Mutations in a minibinder designed against molybdopterin synthase catalytic subunit

The starting design is a helical, 93-residue minibinder, and its target is the molybdopterin synthase catalytic subunit from Alphaproteobacteria. All structures and binding effects described here are computed, and none is an experimental result.

Target sequence: MIRIQTEPLSPGEWLETFSRDRETTGAVASFTGLTRGGAGIERLVLDAYPGFTETVMEGIEAEARDRFEVQDVLAVHRWGPIGVGEPIIFVAVAAAHRRAAFEACDFLMDQFKVRAPFWKKEEGPDGVRWVEPRLQDHDDLARWAPGTL

Starting binder sequence: SSEDESYLRIAKRLKKFVKKGYLDIIKETLEEWAGFLPDLDFEDLEEFLEALENEDVSEEELAERMKYIEERAPGFMVLIQYAFKRVRAAMAQ

Backbone model:
């Protein structure tokens, strides 16, 4: 399941409910991404496009399910204003085996970071400024290029 | 204005990507996802894509076209930025 929301994330609660009542699952791997601060920065504002953003992320989930032996996926990404130290993304993967759970979780995080349609909102004195994605995030994608294991 | 300058900056990037051979990725992305914008006029999109393909169309004209479309169909610039993500992913391969 893919969700986006402006409300705070509940990673601990979701990990517990996601892990419950599974008979054939041998591993659950999860990741909680936090908003990092620096040099007086107190919050991040992210834009998304509801409907569109989830649809792109669901396609990425389908790629992970095709590539790895996973049984279930939960990913919740926050958008809007997010304070420093607050969770911004939670991903959980259930699989029969540890390796598939960890690798799929890591793959999803790499792909979401670069490909998911979220943008930093920059507001100048004259209005909205349109910002390009950063190139550094694409080096992580090369790790998962076709034919790479 | 700062907003107008950002449209021009995006138009310059579009022309640079087209010169590098990424027009098809940009067109495919915009056409594939245009349906998420209920207010997007198909004729406006076709005219924009023709202008993007035409090397004689200035960056200023592309910026004006993007601003015009965005004002009538909010979210068009989101699709442009998403097309940039797709191009940059292809460049990394």
């Amino acid at each position: 399941m893919i969700r986006i929301q402006t409300e705070p994330l509940s990673p601990g609660e979701w990990l517990e409910t996601f892990s419950r009542d599974r008979e054939t699952t041998g591993a659950v791997a999860s990741f909680t991404g936090l908003t990092r601060g620096g040099a007086g920065i107190e919050r991040l504002v992210l834009d998304a496009y509801p409907g569109f953003t989830e649809t792109v992320m669901e396609g990425i989930e389908a790629e992970a399910r095709d590539r790895f032996e996973v049984q279930d996926v939960l990913a919740v990404h926050r958008w809007g204003p997010i304070g420093v130290g607050e969770p911004i993304i939670f991903v959980a993967v259930a699989a029969a085996h540890r390796r598939a759970a960890f690798e799929a979780c890591d793959f999803l995080m790499d792909q979401f970071k670069v490909r998911a349609p979220f943008w930093k909102k920059e507001e100048g004195p004259d209005g909205v400024r349109w910002v390009e994605p950063r190139l550094q995030d694409h080096d992580d994608l090369a790790r998962w290029a076709p034919g790479t294991l | 204005s700062s907003e107008d300058e950002s449209y021009l900056r995006i138009a310059k990037r579009l022309k640079k990507f087209v010169k590098k051979g990424y027009l098809d990725i940009i067109k495919e992305t915009l056409e594939e996802w245009a349906g998420f914008l209920p207010d997007l006029d198909f004729e406006d999109l076709e005219e924009f894509l023709e202008a993007l393909e035409n090397e004689d169309v200035s960056e200023e004209e592309l910026a004006e076209r993007m601003k015009y479309i965005e004002e009538r169909a909010p979210g068009f610039m989101v699709l442009i930025q998403y097309a940039f993500k797709r191009v940059r992913a292809a460049m990394a391969q």

Binder helix 1 lies along the target strand carrying R129 and W130. Helix 2 sets W33 and F36 against target F52 and T55. Helix 5 spans the site, from target Y49 and F52 past W119 and W130 to H138. Binder R13 and R88 both form salt bridges with target E132. Each candidate is made from the running best and compared with it, and all mutations are in the binder.

1. S6M replaces a helix 1 serine that touches target R129 and W130. The mutation is expected to help greatly, and this candidate becomes the running best. Methionine keeps both contacts and also reaches target W119, K121 and V128, while binder Y7 shifts from W130 to W119. The long, flexible side chain probably covers nonpolar surface that serine leaves exposed.

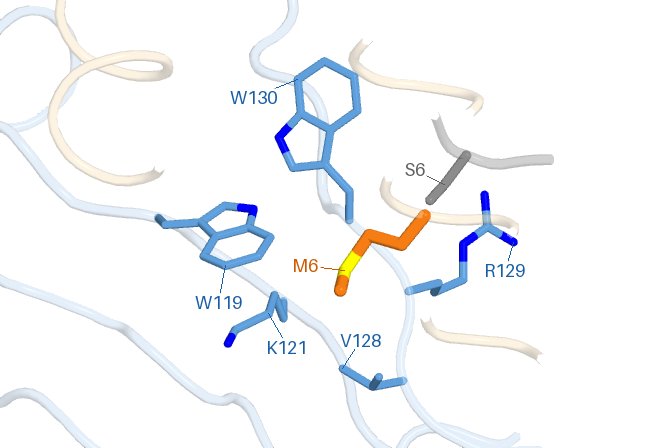
S6M beside target W119, K121, V128, R129 and W130, with the old side chain gray, the new one orange and target residues blue. The close-ups each come from a single predicted structure, whose polar contacts are dashed; the text follows the consensus of the predictions, so the two can differ.

2. S2F/R13Y/A92V alters a serine that touches target G127 and hydrogen-bonds to the V128 backbone, an arginine that contacts W130 and pairs with E132, and an alanine that grazes H138. Together they are expected to hurt badly. No reliable binding pose emerges, and the harm cannot be assigned to any one mutation.

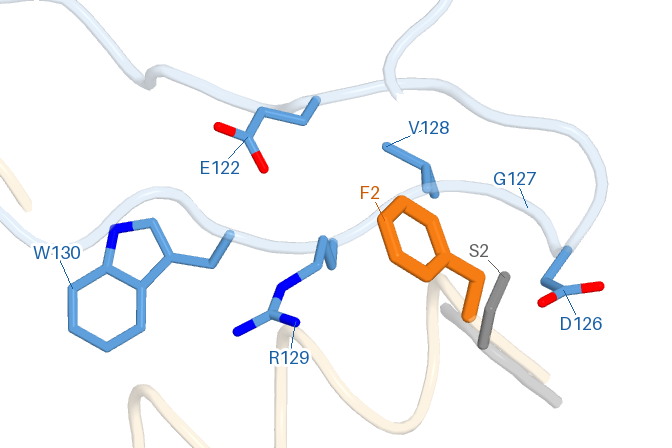
S2F, overlaid on the earlier design's pose, with target E122 and D126 through W130.

3. I10A shortens a helix 1 isoleucine that rests on target W119 and W130. It is expected to hurt severely, and the binder's placement becomes uncertain. In this background, the interface seems to depend on nonpolar bulk against the two tryptophans.

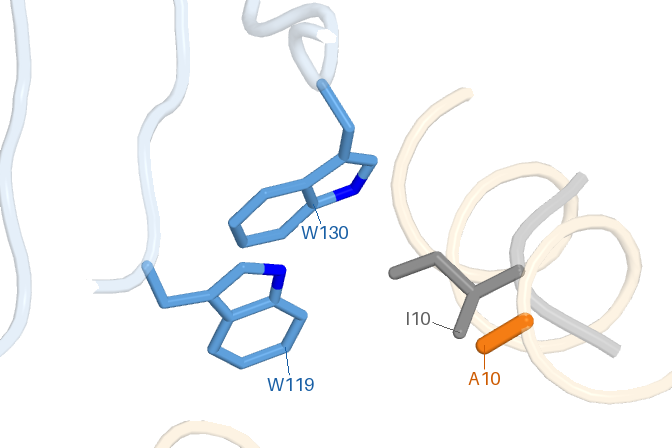
I10A with target W119 and W130.

4. I10V removes just one carbon from the same isoleucine on target W119 and W130. Little change is expected, so isoleucine stays. Valine loses W119 but holds W130, suggesting that a slightly smaller branched side chain supplies enough packing.

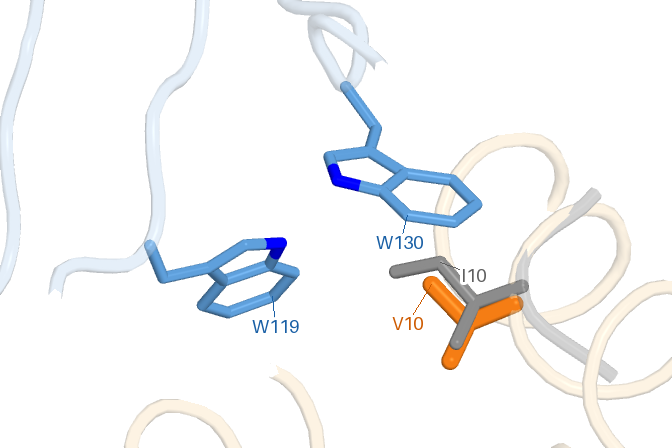
I10V beside target W119 and W130.

5. A92Y puts an aromatic ring at the end of helix 5, where alanine only brushes target H138. This is expected to hurt considerably. Tyrosine does lie against H138, but at the far end of the site binder S2 loses target G127 and M6 loses V128. The ring may shift how the whole binder sits.

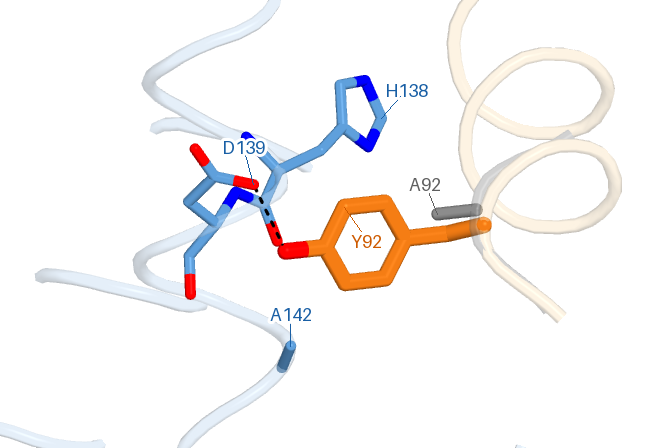
A92Y with target H138, D139 and A142.

6. E70Y replaces a helix 4 glutamate that sits near the like charge of target D47. The mutation is expected to hurt. Tyrosine reaches target W119 and binder V78 gains F118, but S2 loses its G127 contact and its hydrogen bond to the V128 backbone. Disturbing helix 1 may cost more than relieving the repulsion gains.

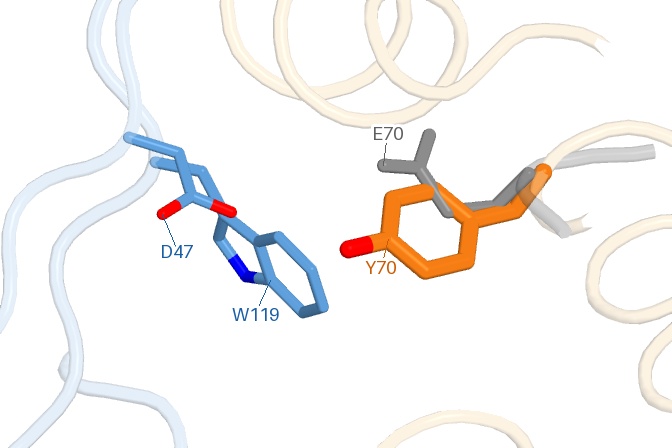
E70Y with target D47 and W119.

7. F36L changes a helix 2 phenylalanine that lies on target G51, F52 and T55 and makes a backbone hydrogen bond to Y49. The expected effect is negligible, and the mutation is not kept. Leucine retains only F52, while binder P38 picks up target Y49 and K85 trades packing on V114 for a hydrogen bond to its backbone. These gains may offset the losses.

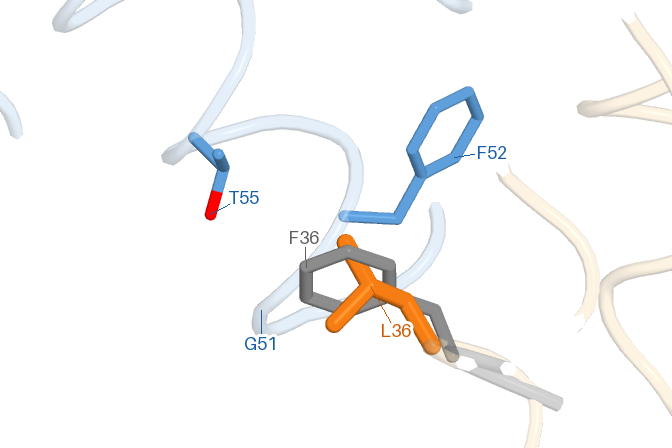
F36L against target G51, F52 and T55.

8. G75V adds a branched side chain to a loop glycine in slight contact with target Y49. It is expected to hurt greatly, and no dependable pose is found. Valine may crowd the target, or the loop may need a backbone shape that glycine adopts more easily.

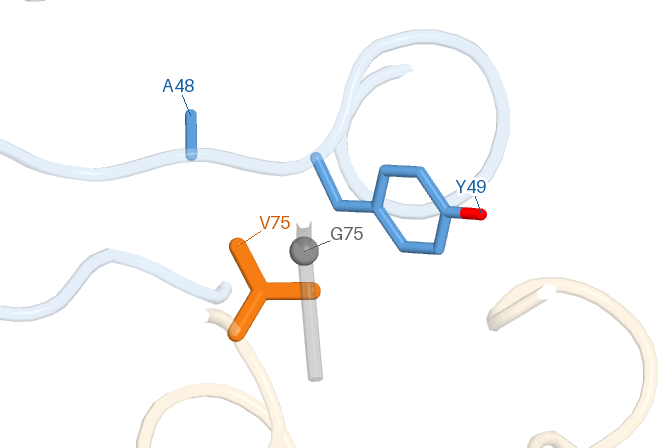
G75V near target A48 and Y49.

9. I10F enlarges the isoleucine that meets target W119 and W130. This mutation is expected to hurt badly, leaving the binder without a well-defined position. With valine tolerated and alanine not, the space here appears to suit a medium aliphatic side chain, and a rigid ring probably overfills it.

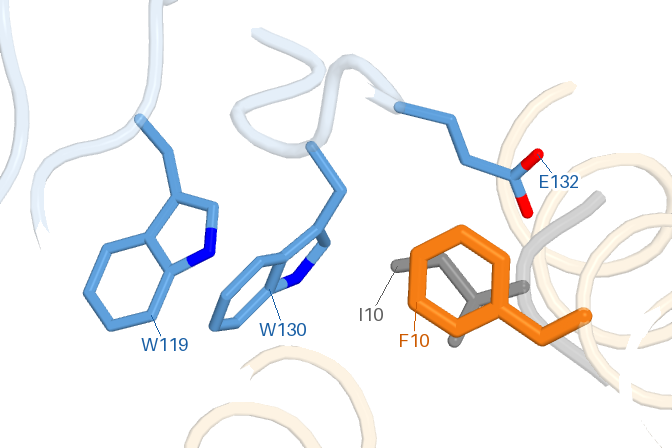
I10F with target W119, W130 and E132.

10. Y7R exchanges a helix 1 tyrosine on target W119 for a charged residue. The exchange is expected to hurt substantially. Arginine makes no lasting target contact, and binder S2 and K85 lose packing on target G127 and V114, respectively. The aromatic ring probably helps seat helix 1.

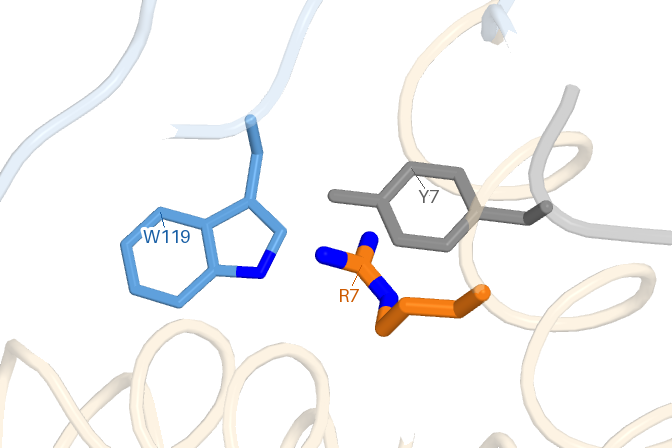
Y7R beside target W119.

11. K85N shortens a helix 5 lysine that lies along target V114, R115 and A116 and hydrogen-bonds to the A116 backbone. It is expected to help, and the candidate becomes the running best. Asparagine gives up that packing but hydrogen-bonds to the backbones of both V114 and A116, while binder F36 loses its bond to target Y49. A short, neutral amide plausibly suits this exposed backbone and avoids a positive charge beside target R115.

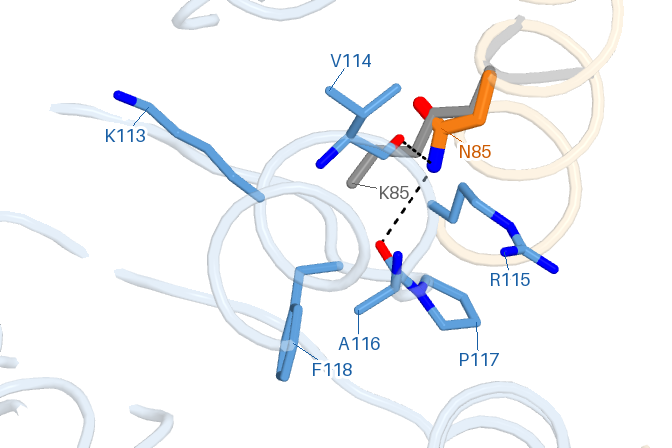
K85N with target residues K113 through F118.

12. R9W replaces a helix 1 arginine that rests on target W130 and hydrogen-bonds to its backbone. The mutation is expected to hurt a great deal. Tryptophan makes only glancing contact with W130, and binder Q81 also stops packing there, although F36 regains its bond to target Y49. Arginine's combination of reach and hydrogen bonding is probably what the ring lacks.

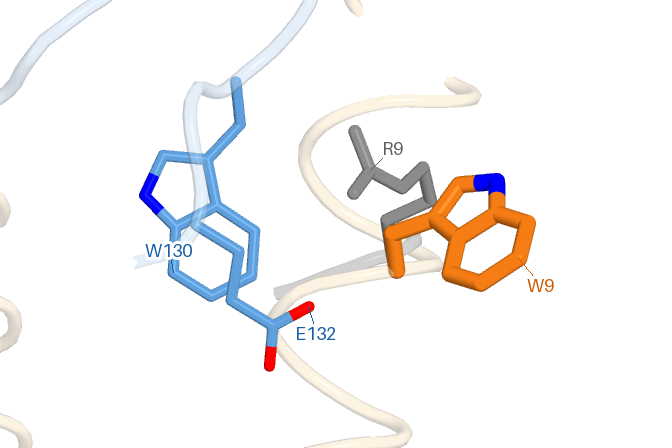
R9W with target W130 and E132.

13. E28D shortens a helix 2 glutamate that has no persistent target contact. It is expected to make little difference and is not retained. Aspartate likewise stays clear of the target, and the only new contact is binder N85 on target V114. A swap that preserves charge away from the interface presumably has little to disturb.

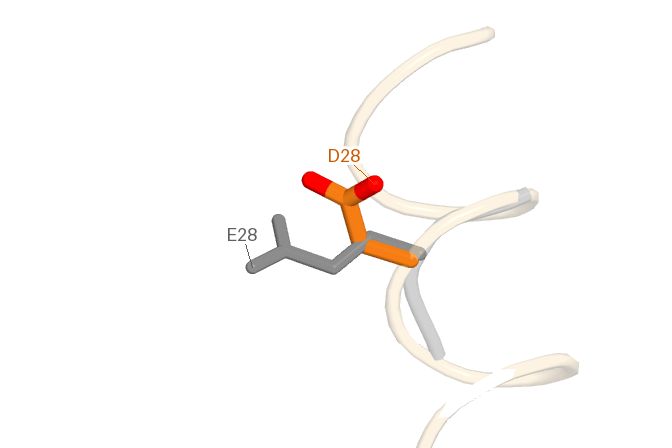
E28D, with no target residue close enough to be drawn.

14. R88L replaces a helix 5 arginine that pairs with target E132 and touches P133 and H138. Predicted binding is about unchanged, so arginine remains. Leucine loses the salt bridge but contacts P133, L135 and H138. Binder F84 and M91 gain target P133 and L135, respectively, while M6 loses R129. Added nonpolar packing seems to compensate for the charge pair.

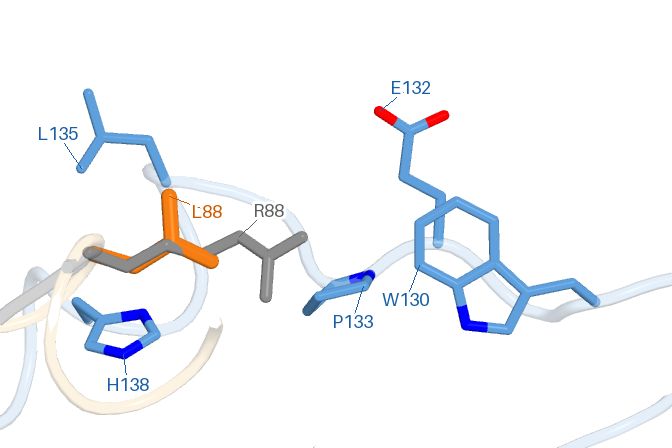
R88L among target W130, E132, P133, L135 and H138.

15. R13T/L37F/F84M changes the helix 1 arginine on target W130 and E132, a loop leucine on Y49, and a helix 5 phenylalanine on W130. The combination is expected to help and becomes the running best. T13 and M84 both keep W130, and F37 touches target F52 as well as Y49. The salt bridge from position 13 disappears, as does the bond from binder N85 to the target A116 backbone. Better packing around the target's aromatic rings may outweigh these losses, but no mutation can be credited individually.

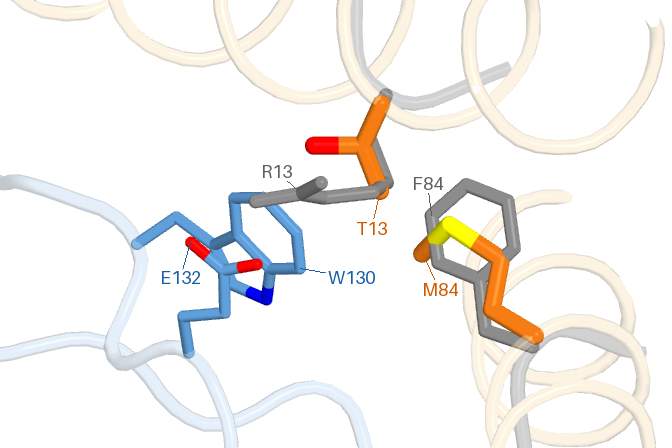
R13T and F84M with target W130 and E132.

16. I10A/E50K/A89V alters the isoleucine on target W119 and W130, a helix 3 glutamate without steady target contact, and a helix 5 alanine that skims H138. No clear change is expected, and the set is not adopted. A10 scarcely reaches the tryptophans, binder M6 and Y7 lose W119, Q81 loses packing on W130, and K50 stays off the target. However, V89 meets target R115 and L141, binder N85 gains hydrogen bonds to the R115 and A116 backbones, and S2 packs against V128. These gains, or the mutations carried forward since candidate 3, may explain why alanine is now tolerated.

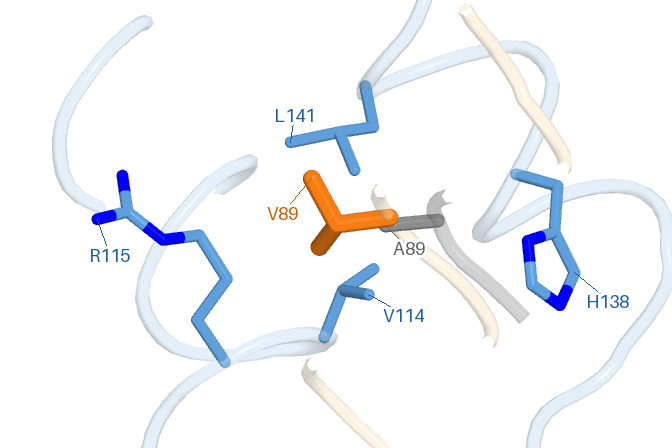
A89V with target V114, R115, H138 and L141.

The best design overall is candidate 15, which carries S6M/R13T/L37F/F84M/K85N. It is predicted to bind far better than the starting design, and its interface is modelled with confidence.

Final binder sequence: SSEDEMYLRIAKTLKKFVKKGYLDIIKETLEEWAGFFPDLDFEDLEEFLEALENEDVSEEELAERMKYIEERAPGFMVLIQYAMNRVRAAMAQ

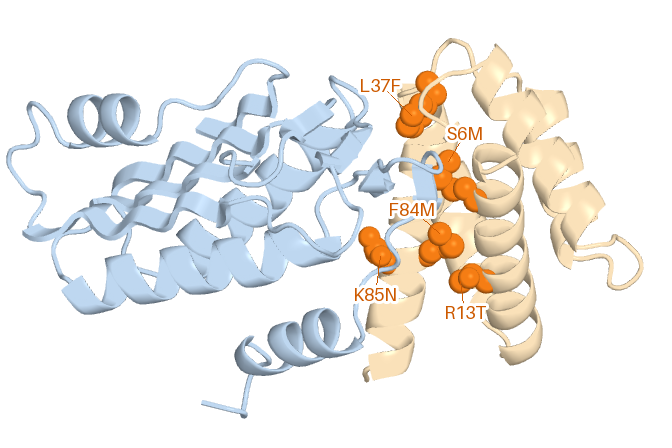
The whole final complex, with the target pale blue, the binder pale orange and side chains that differ from the start as orange spheres.

The predictions favor a binder that covers two aromatic patches on this target. At target W119 and W130, they favor a long, flexible nonpolar residue at binder position 6, an aromatic ring at 7 and isoleucine or valine at 10, with T13, M77, Q81 and M84 completing the cover. At target Y49, F52, T55 and V56, the final design uses the hydrophobic side chains of W33, F36, F37, V78, L79 and Y82, with leucine acceptable at 36.

Among polar contacts, the predictions favor arginine at binder position 9, which in the final design bonds to the target W130 backbone and pairs with E132, and asparagine at 85 against the V114 backbone. Position 88 accepts either arginine's salt bridge or leucine's packing. The changes to avoid are large rings at 9, 10, 70 and 92, arginine at 7, valine in place of G75, and alanine at 10 without other supporting changes.